# Design review: a minibinder against an Actinomycetes response regulator

The target is a response regulator from Actinomycetes.

Target sequence: MTGPTFRPEVPPNPPVPVPVPAAVPAPARVLVVDDEQDVRELLTETFRLAGFAVTAVGTGVAALNTAYAETPDLVVLDVRLPDFDGADVARILRDAGREVPVVLLPKPFSLENVVTRVREILAA

Starting binder: MSAQAEALLELILRLLKQAKTEKTQEFYVQQLAQTLGNNFGVEVDFDDPDSPFDKKSLDKFFNIVVGKIEKGGVTVDEVKEIFLEVREEKAQ

Predicted complex (target, then binder):
């Protein structure tokens, strides 16, 4: 029995061998922490519009678990959470050796100012 | 007004139209007012009754915008006009 000869099919007009371009960097990861679903939804959509990867959680415990598991580039925190003061989350992360920047949200807040502040911190 | 500000206003207005509670509506209306204030150079401060757009301005803005949504909808351009009218009433 003669088996078929296999050749990988080359796409039409194959390029001359060239160096593979450098990988596109993954978007910076923002962890949003707020106990109100409407705030989480607004901030998530706003930061995604601005080009960030976003994870959003509703409690300080979930924020700590997510920060340990996913290592976000920045955390945006509500000042008040149902289980912790927002400042407590920042302190616990720092005490655990996590040097992740934290932005505390006063309410009311300006979305444009929050996005600008996040960009400034991440560009530093 | 920048393209980025327009996109943000459209996002906030879409979320406001989908809001199911008055608390959520108030939050999104606050965000509309803050964004419009930033882009028109109008200070918005809901805790300062001397600001050009204070808590009373917000309440008027809320009632008009939400009322129009209930009556068939509102555009970003209409929301801009309402913001400026409420600001002008405060300045009187």
């Amino acid at each position: 029995m003669t088996g078929p000869t296999f050749r990988p099919e080359v796409p039409p007009n194959p390029p001359v061998p060239v160096p593979v371009p450098a990988a596109v960097p993954a978007p910076a990861r923002v962890l949003v922490v707020d106990d109100e679903q409407d705030v989480r939804e607004l901030l998530t959509e706003t930061f995604r519009l601005a080009g960030f990867a976003v994870t959003a959680v509703g409690t300080g415990v979930a924020a700590l678990n997510t920060a340990y598991a996913e290592t976000p580039d920045l955390v945006v925190l509500d000042v008040r959470l149902p289980d912790f003061d927002g400042a407590d989350v920042a302190r616990i992360l720092r005490d655990a050796g996590r040097e992740v920047p934290v932005v505390l949200l006063p309410k009311p807040f300006s979305l444009e100012n929050v996005v600008t502040r996040v960009r400034e911190i991440l560009a530093a | 007004m920048s393209a980025q500000a327009e996109a943000l206003l459209e996002l906030i207005l879409r979320l406001l139209k989908q809001a199911k509670t008055e608390k959520t509506q108030e939050f999104y209306v606050q965000q509309l007012a803050q964004t419009l204030g930033n882009n028109f150079g109008v200070e918005v401060d809901f805790d300062d009754p001397d600001s050009p757009f204070d808590k009373k301005s917000l309440d008027k803005f809320f009632n008009i915008v939400v009322g129009k949504i209930e009556k068939g909808g509102v555009t970003v351009d209409e929301v801009k006009e309402i913001f400026l009218e409420v600001r002008e009433e405060k300045a009187q």

All structures and outcomes here are computed predictions about the binding interface, not measurements.

1. By the model's reckoning, the F27Y mutant is a far weaker binder than the starting design, which remains the template, the best design so far. F27, on the binder's second helix, nestles among target D38, V39, L42 and F109. With tyrosine there, the binder cannot be placed reliably. The swap adds only a hydroxyl, so this largely nonpolar site probably lacks the room or a bonding partner for it.

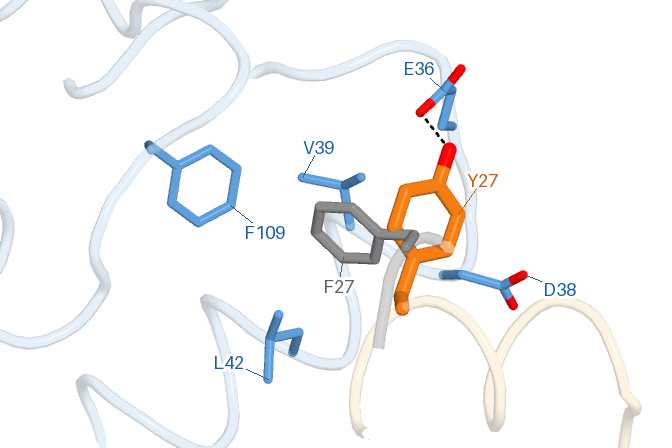
F27Y, with the old side chain in gray, the new one in orange, and target E36, D38, V39, L42 and F109 in blue. Only one of the repeated predictions is pictured each time, with dashes for its possible hydrogen bonds; the text goes by what most predictions agree on, which may be fewer bonds.

2. Compared with the template, the binder carrying K23I shows a predicted loss of affinity. K23, on the second helix, only grazes target E36 and D38, yet the mutant has no dependable bound position. Such slight contacts do not explain the loss. K23 stays.

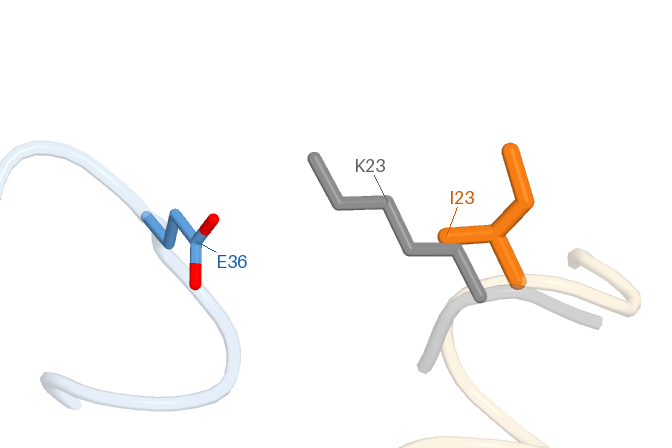
K23I beside target E36.

3. Q4F leaves the design a far stronger binder in the prediction. Q4, on the first helix, makes no lasting contact, whereas F4 lies against target L49, A50, E112 and V115. The ring likely buries a mostly hydrophobic patch that the polar glutamine leaves unused. This mutant becomes the template.

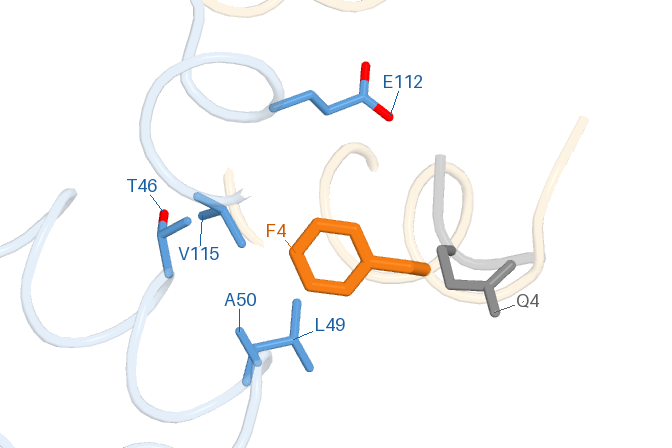
Q4F with target T46, L49, A50, E112 and V115.

4. For L8H+Y28N, the model gives severely impaired binding. In the template, L8 on the first helix meets target T46, L111 and E112, and Y28 on the second rests against target L42. The mutant finds no convincing binding mode. Both swaps put more polar groups at packing positions, a plausible cause, but their shares cannot be separated. Neither is kept.

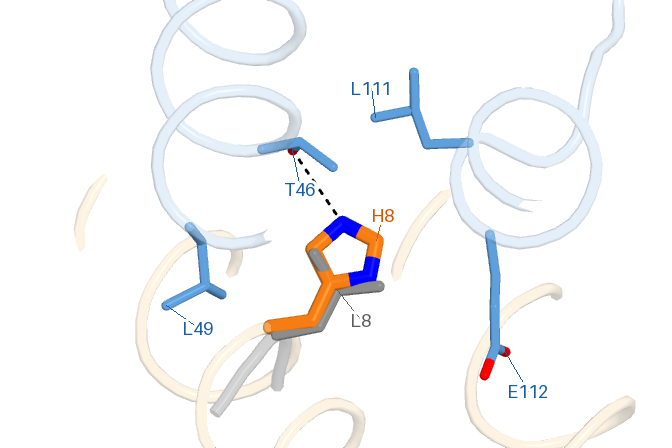
L8H with target T46, L49, L111 and E112.

5. Under Y28F, predicted binding is essentially unaffected. F28 preserves the tyrosine's contact with target L42 and also touches target D38. This suggests that the ring does the work at this position and the hydroxyl is dispensable. The template retains Y28.

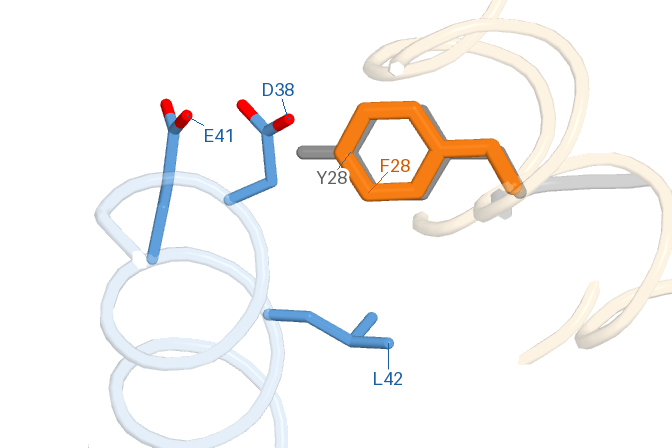
Y28F with target D38, E41 and L42.

6. With N38D, the binder's modelled hold on the target tightens. Binder N38, on the second helix, hydrogen-bonds to target E112. The aspartate bonds instead to S110 in a target loop, and binder Q34 comes into contact with that serine too. A carboxylate is a good acceptor for a serine hydroxyl, which may outweigh having a negative charge near target E112. The swap joins Q4F in the template.

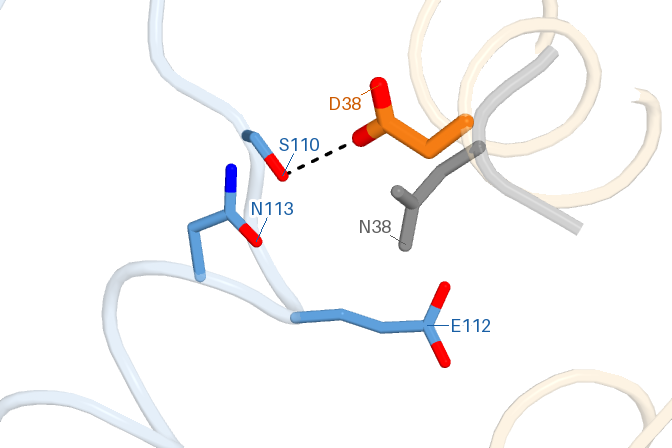
Binder swap N38D with target S110, E112 and N113.

7. The model rates the K23E mutant about as good a binder as the template. The faint contact of binder K23 with target E36 disappears, as does that of binder F27 with target F109. Since even charge reversal is tolerated, the earlier cost of isoleucine is unlikely to come from losing the positive charge. K23 is retained.

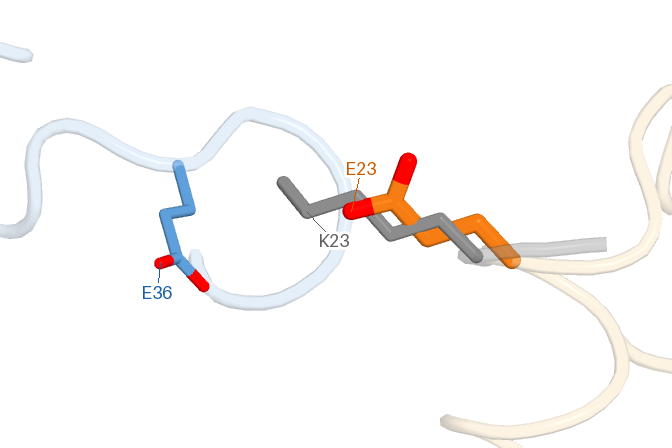
K23E beside target E36.

8. Relative to the template, the binder carrying F27E shows a large loss of computed affinity. Binder F27 covers target D38, V39, L42 and F109, and with glutamate no trustworthy complex emerges. A carboxylate is probably costly to bury among nonpolar residues and next to an aspartate. Together with F27Y, this points to a site that resists polar groups. The swap is dropped.

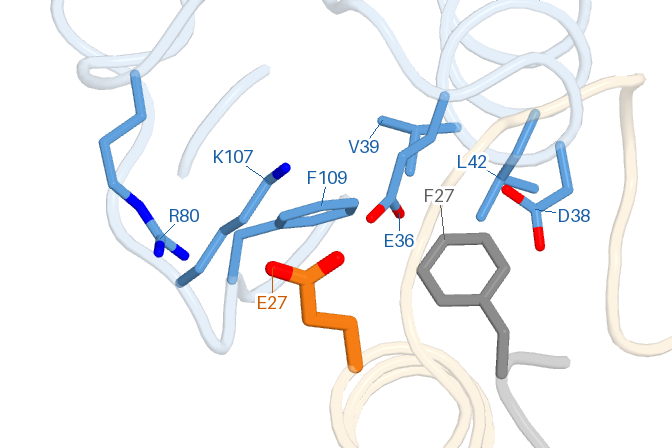
F27E laid onto the template's pose, with target residues including D38, V39, L42 and F109.

9. I12W makes for a much weaker predicted binder. I12, on the first helix, sits against target L111, and the tryptophan mutant's placement is uncertain. Both side chains are hydrophobic, so size is the likelier problem: the indole may not fit between the helix and the target. I12 stays.

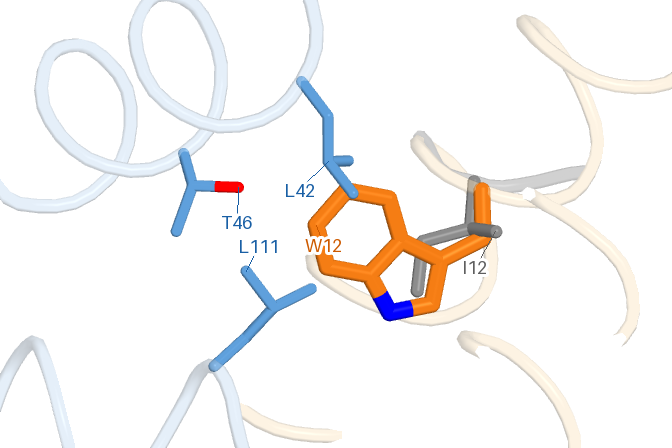
I12W laid onto the template's pose, with target L42, T46 and L111.

10. For T24S+Q34I, the model reports improved binding. Both positions lie on the second helix. T24 leans on target D38, while S24 hydrogen-bonds to it, and I34 takes over the contact of Q34 with target S110. Elsewhere, binder L11 reaches target L42, binder Y28 hydrogen-bonds to target D38, and binder Q31 to the backbone of target F109. The helices may be seating more snugly, though neither swap can be credited alone. Both enter the template.

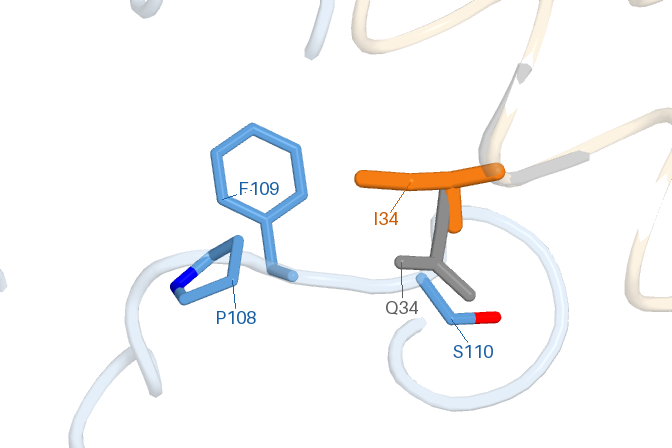
Q34I with target P108, F109 and S110.

11. Under L15F, computed binding stays about level. L15, on the first helix, touches target E41 and L42, and the larger ring extends to E45 as well. Binder Y28 gains contact with target L42, but binder R14 loses its salt bridge to target E45. These changes may offset each other, and the template keeps L15.

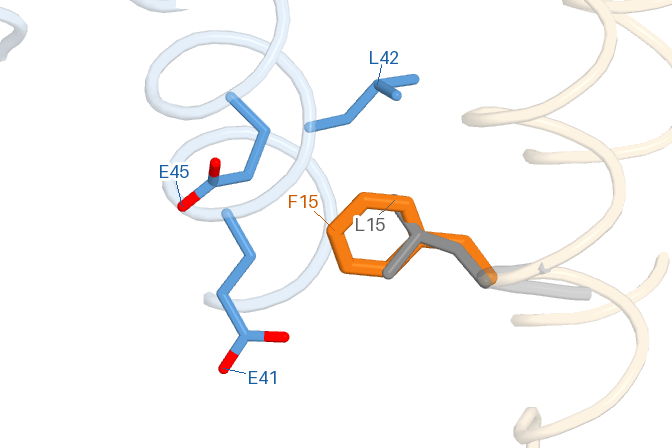
L15F with target E41, L42 and E45.

12. With L11I, the binder's predicted grip is practically unchanged. L11, on the first helix, lies against target L42 and E45, while the differently branched isoleucine meets E45 and L49. Trading one target leucine for another apparently buries a similar amount of nonpolar surface. The swap is not carried forward.

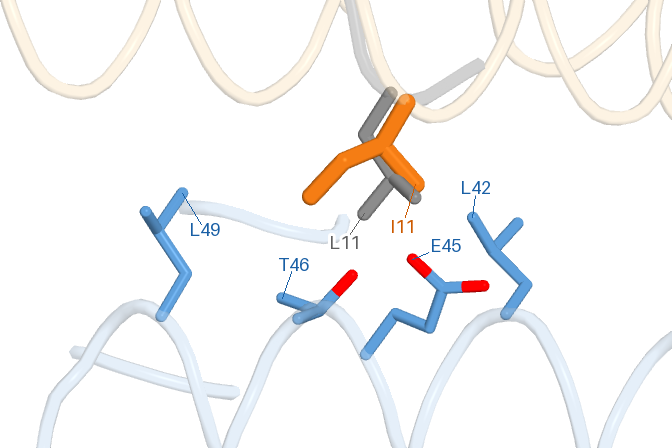
L11I with target L42, E45, T46 and L49.

13. By the model's estimate, the Y28N+Q31W mutant binds far more weakly than the template. Binder Y28 touches and hydrogen-bonds to target D38, whereas N28 has no stable contact. Also on the second helix, W31 keeps the glutamine's contacts with target L42 and F109 and adds L111, but gives up the hydrogen bond to the F109 backbone. Binder L8, L11 and F27 lose touch with target L49, L42 and F109, respectively. The missing ring at 28, the added bulk at 31, or both could be disturbing the fit. Neither swap is kept.

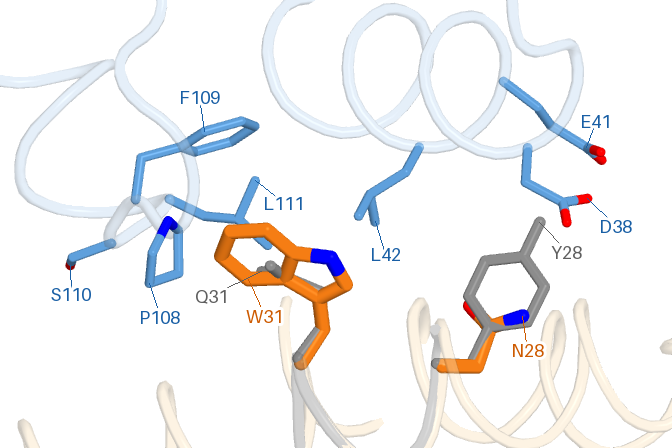
Y28N+Q31W with target residues including D38, L42, F109 and L111.

14. Against the template, the binder carrying S24G shows little change in expected affinity. The serine's hydrogen bond to target D38 gives way to a glancing contact. Meanwhile binder K23 forms a salt bridge with target E36, and binder Y28 bonds to the backbone of target D38 and meets target L42. Either these contacts compensate or the serine's bond contributes little. S24 stays.

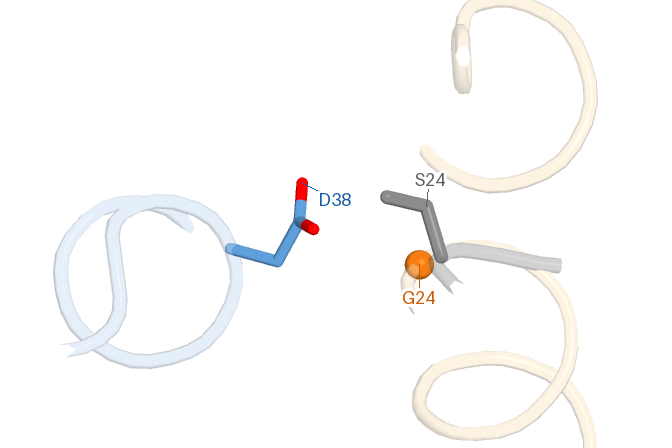
S24G beside target D38.

15. Y28S leaves the design a far weaker binder in the model. Serine loses the tyrosine's packing and hydrogen bond with target D38, and the binder shifts on the target. Binder F4, L8 and L11 come away from target V115, L49 and L42, respectively. Given that phenylalanine is tolerated in an earlier template, the aromatic ring probably braces the binder in a position that also serves the first helix. Y28 is retained.

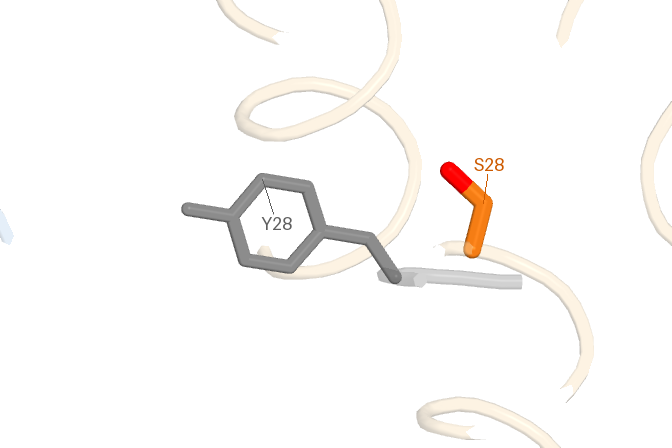
Y28S, with the template laid onto the mutant's pose and no target residue drawn.

16. For S2Y, the model returns roughly unaltered binding. S2, in the loop at the binder's N-terminus, just brushes target E112, and tyrosine hydrogen-bonds to it. A bond from a presumably mobile chain end must compete with water and may be worth little. The template keeps S2.

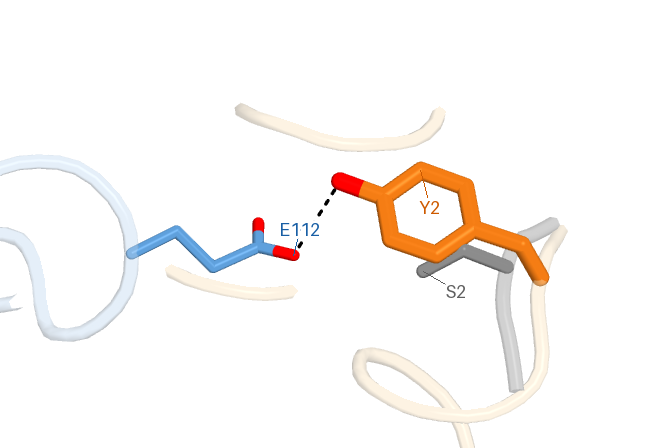
S2Y beside target E112.

17. Under I12T, modelled binding is much the same. Where I12 rests on target L111, T12 only skims L42 and L111, and binder L8 loses its contact with target L49. Taken with I12W, this suggests that the position contributes modestly but has limited room. The swap is not adopted.

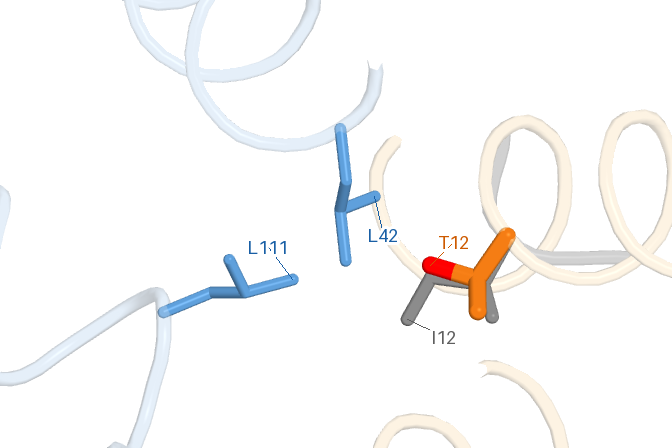
I12T with target L42 and L111.

The best design overall is mutant 10, which carries Q4F+T24S+Q34I+N38D relative to the start. It is predicted to bind far better than the starting binder, and its interface is modelled with confidence.

Final binder: MSAFAEALLELILRLLKQAKTEKSQEFYVQQLAITLGDNFGVEVDFDDPDSPFDKKSLDKFFNIVVGKIEKGGVTVDEVKEIFLEVREEKAQ

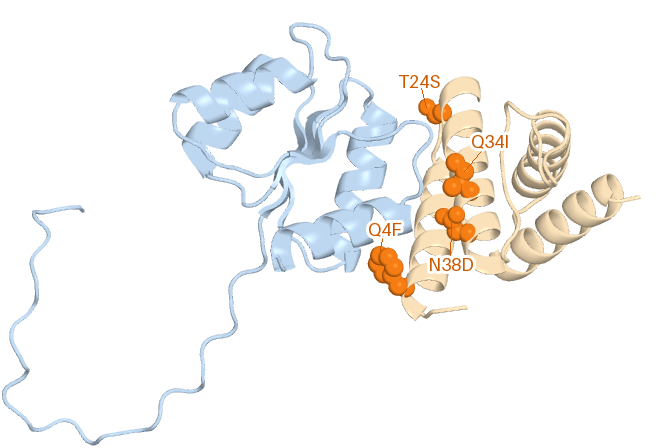
The whole final complex, with the target in pale blue, the binder in pale orange, and the side chains that differ from the start as orange spheres.

The predictions favor a binder whose two helices cover the target's nonpolar surface around L42, L49, F109 and L111, anchored by three aromatic side chains. Position 4 benefits greatly from phenylalanine against target L49, A50 and V115. Position 27 prefers phenylalanine against target V39, L42 and F109. Position 28 takes tyrosine or phenylalanine near target D38 and L42. Binder L8, L11, I12 and L15 fill out the nonpolar face, with some latitude at 11, 12 and 15.

Around this core, the model favors aspartate at binder position 38, bonded to target S110, and the S24 and I34 pair. Binder Q31, which bonds to the backbone of target F109, and binder L8 are prudent to keep, although neither is varied alone. New contacts from positions 2 and 15 bring no clear predicted gain. The changes to avoid are a hydroxyl or negative charge at 27, a small polar residue at 28, tryptophan at 12 and isoleucine at 23.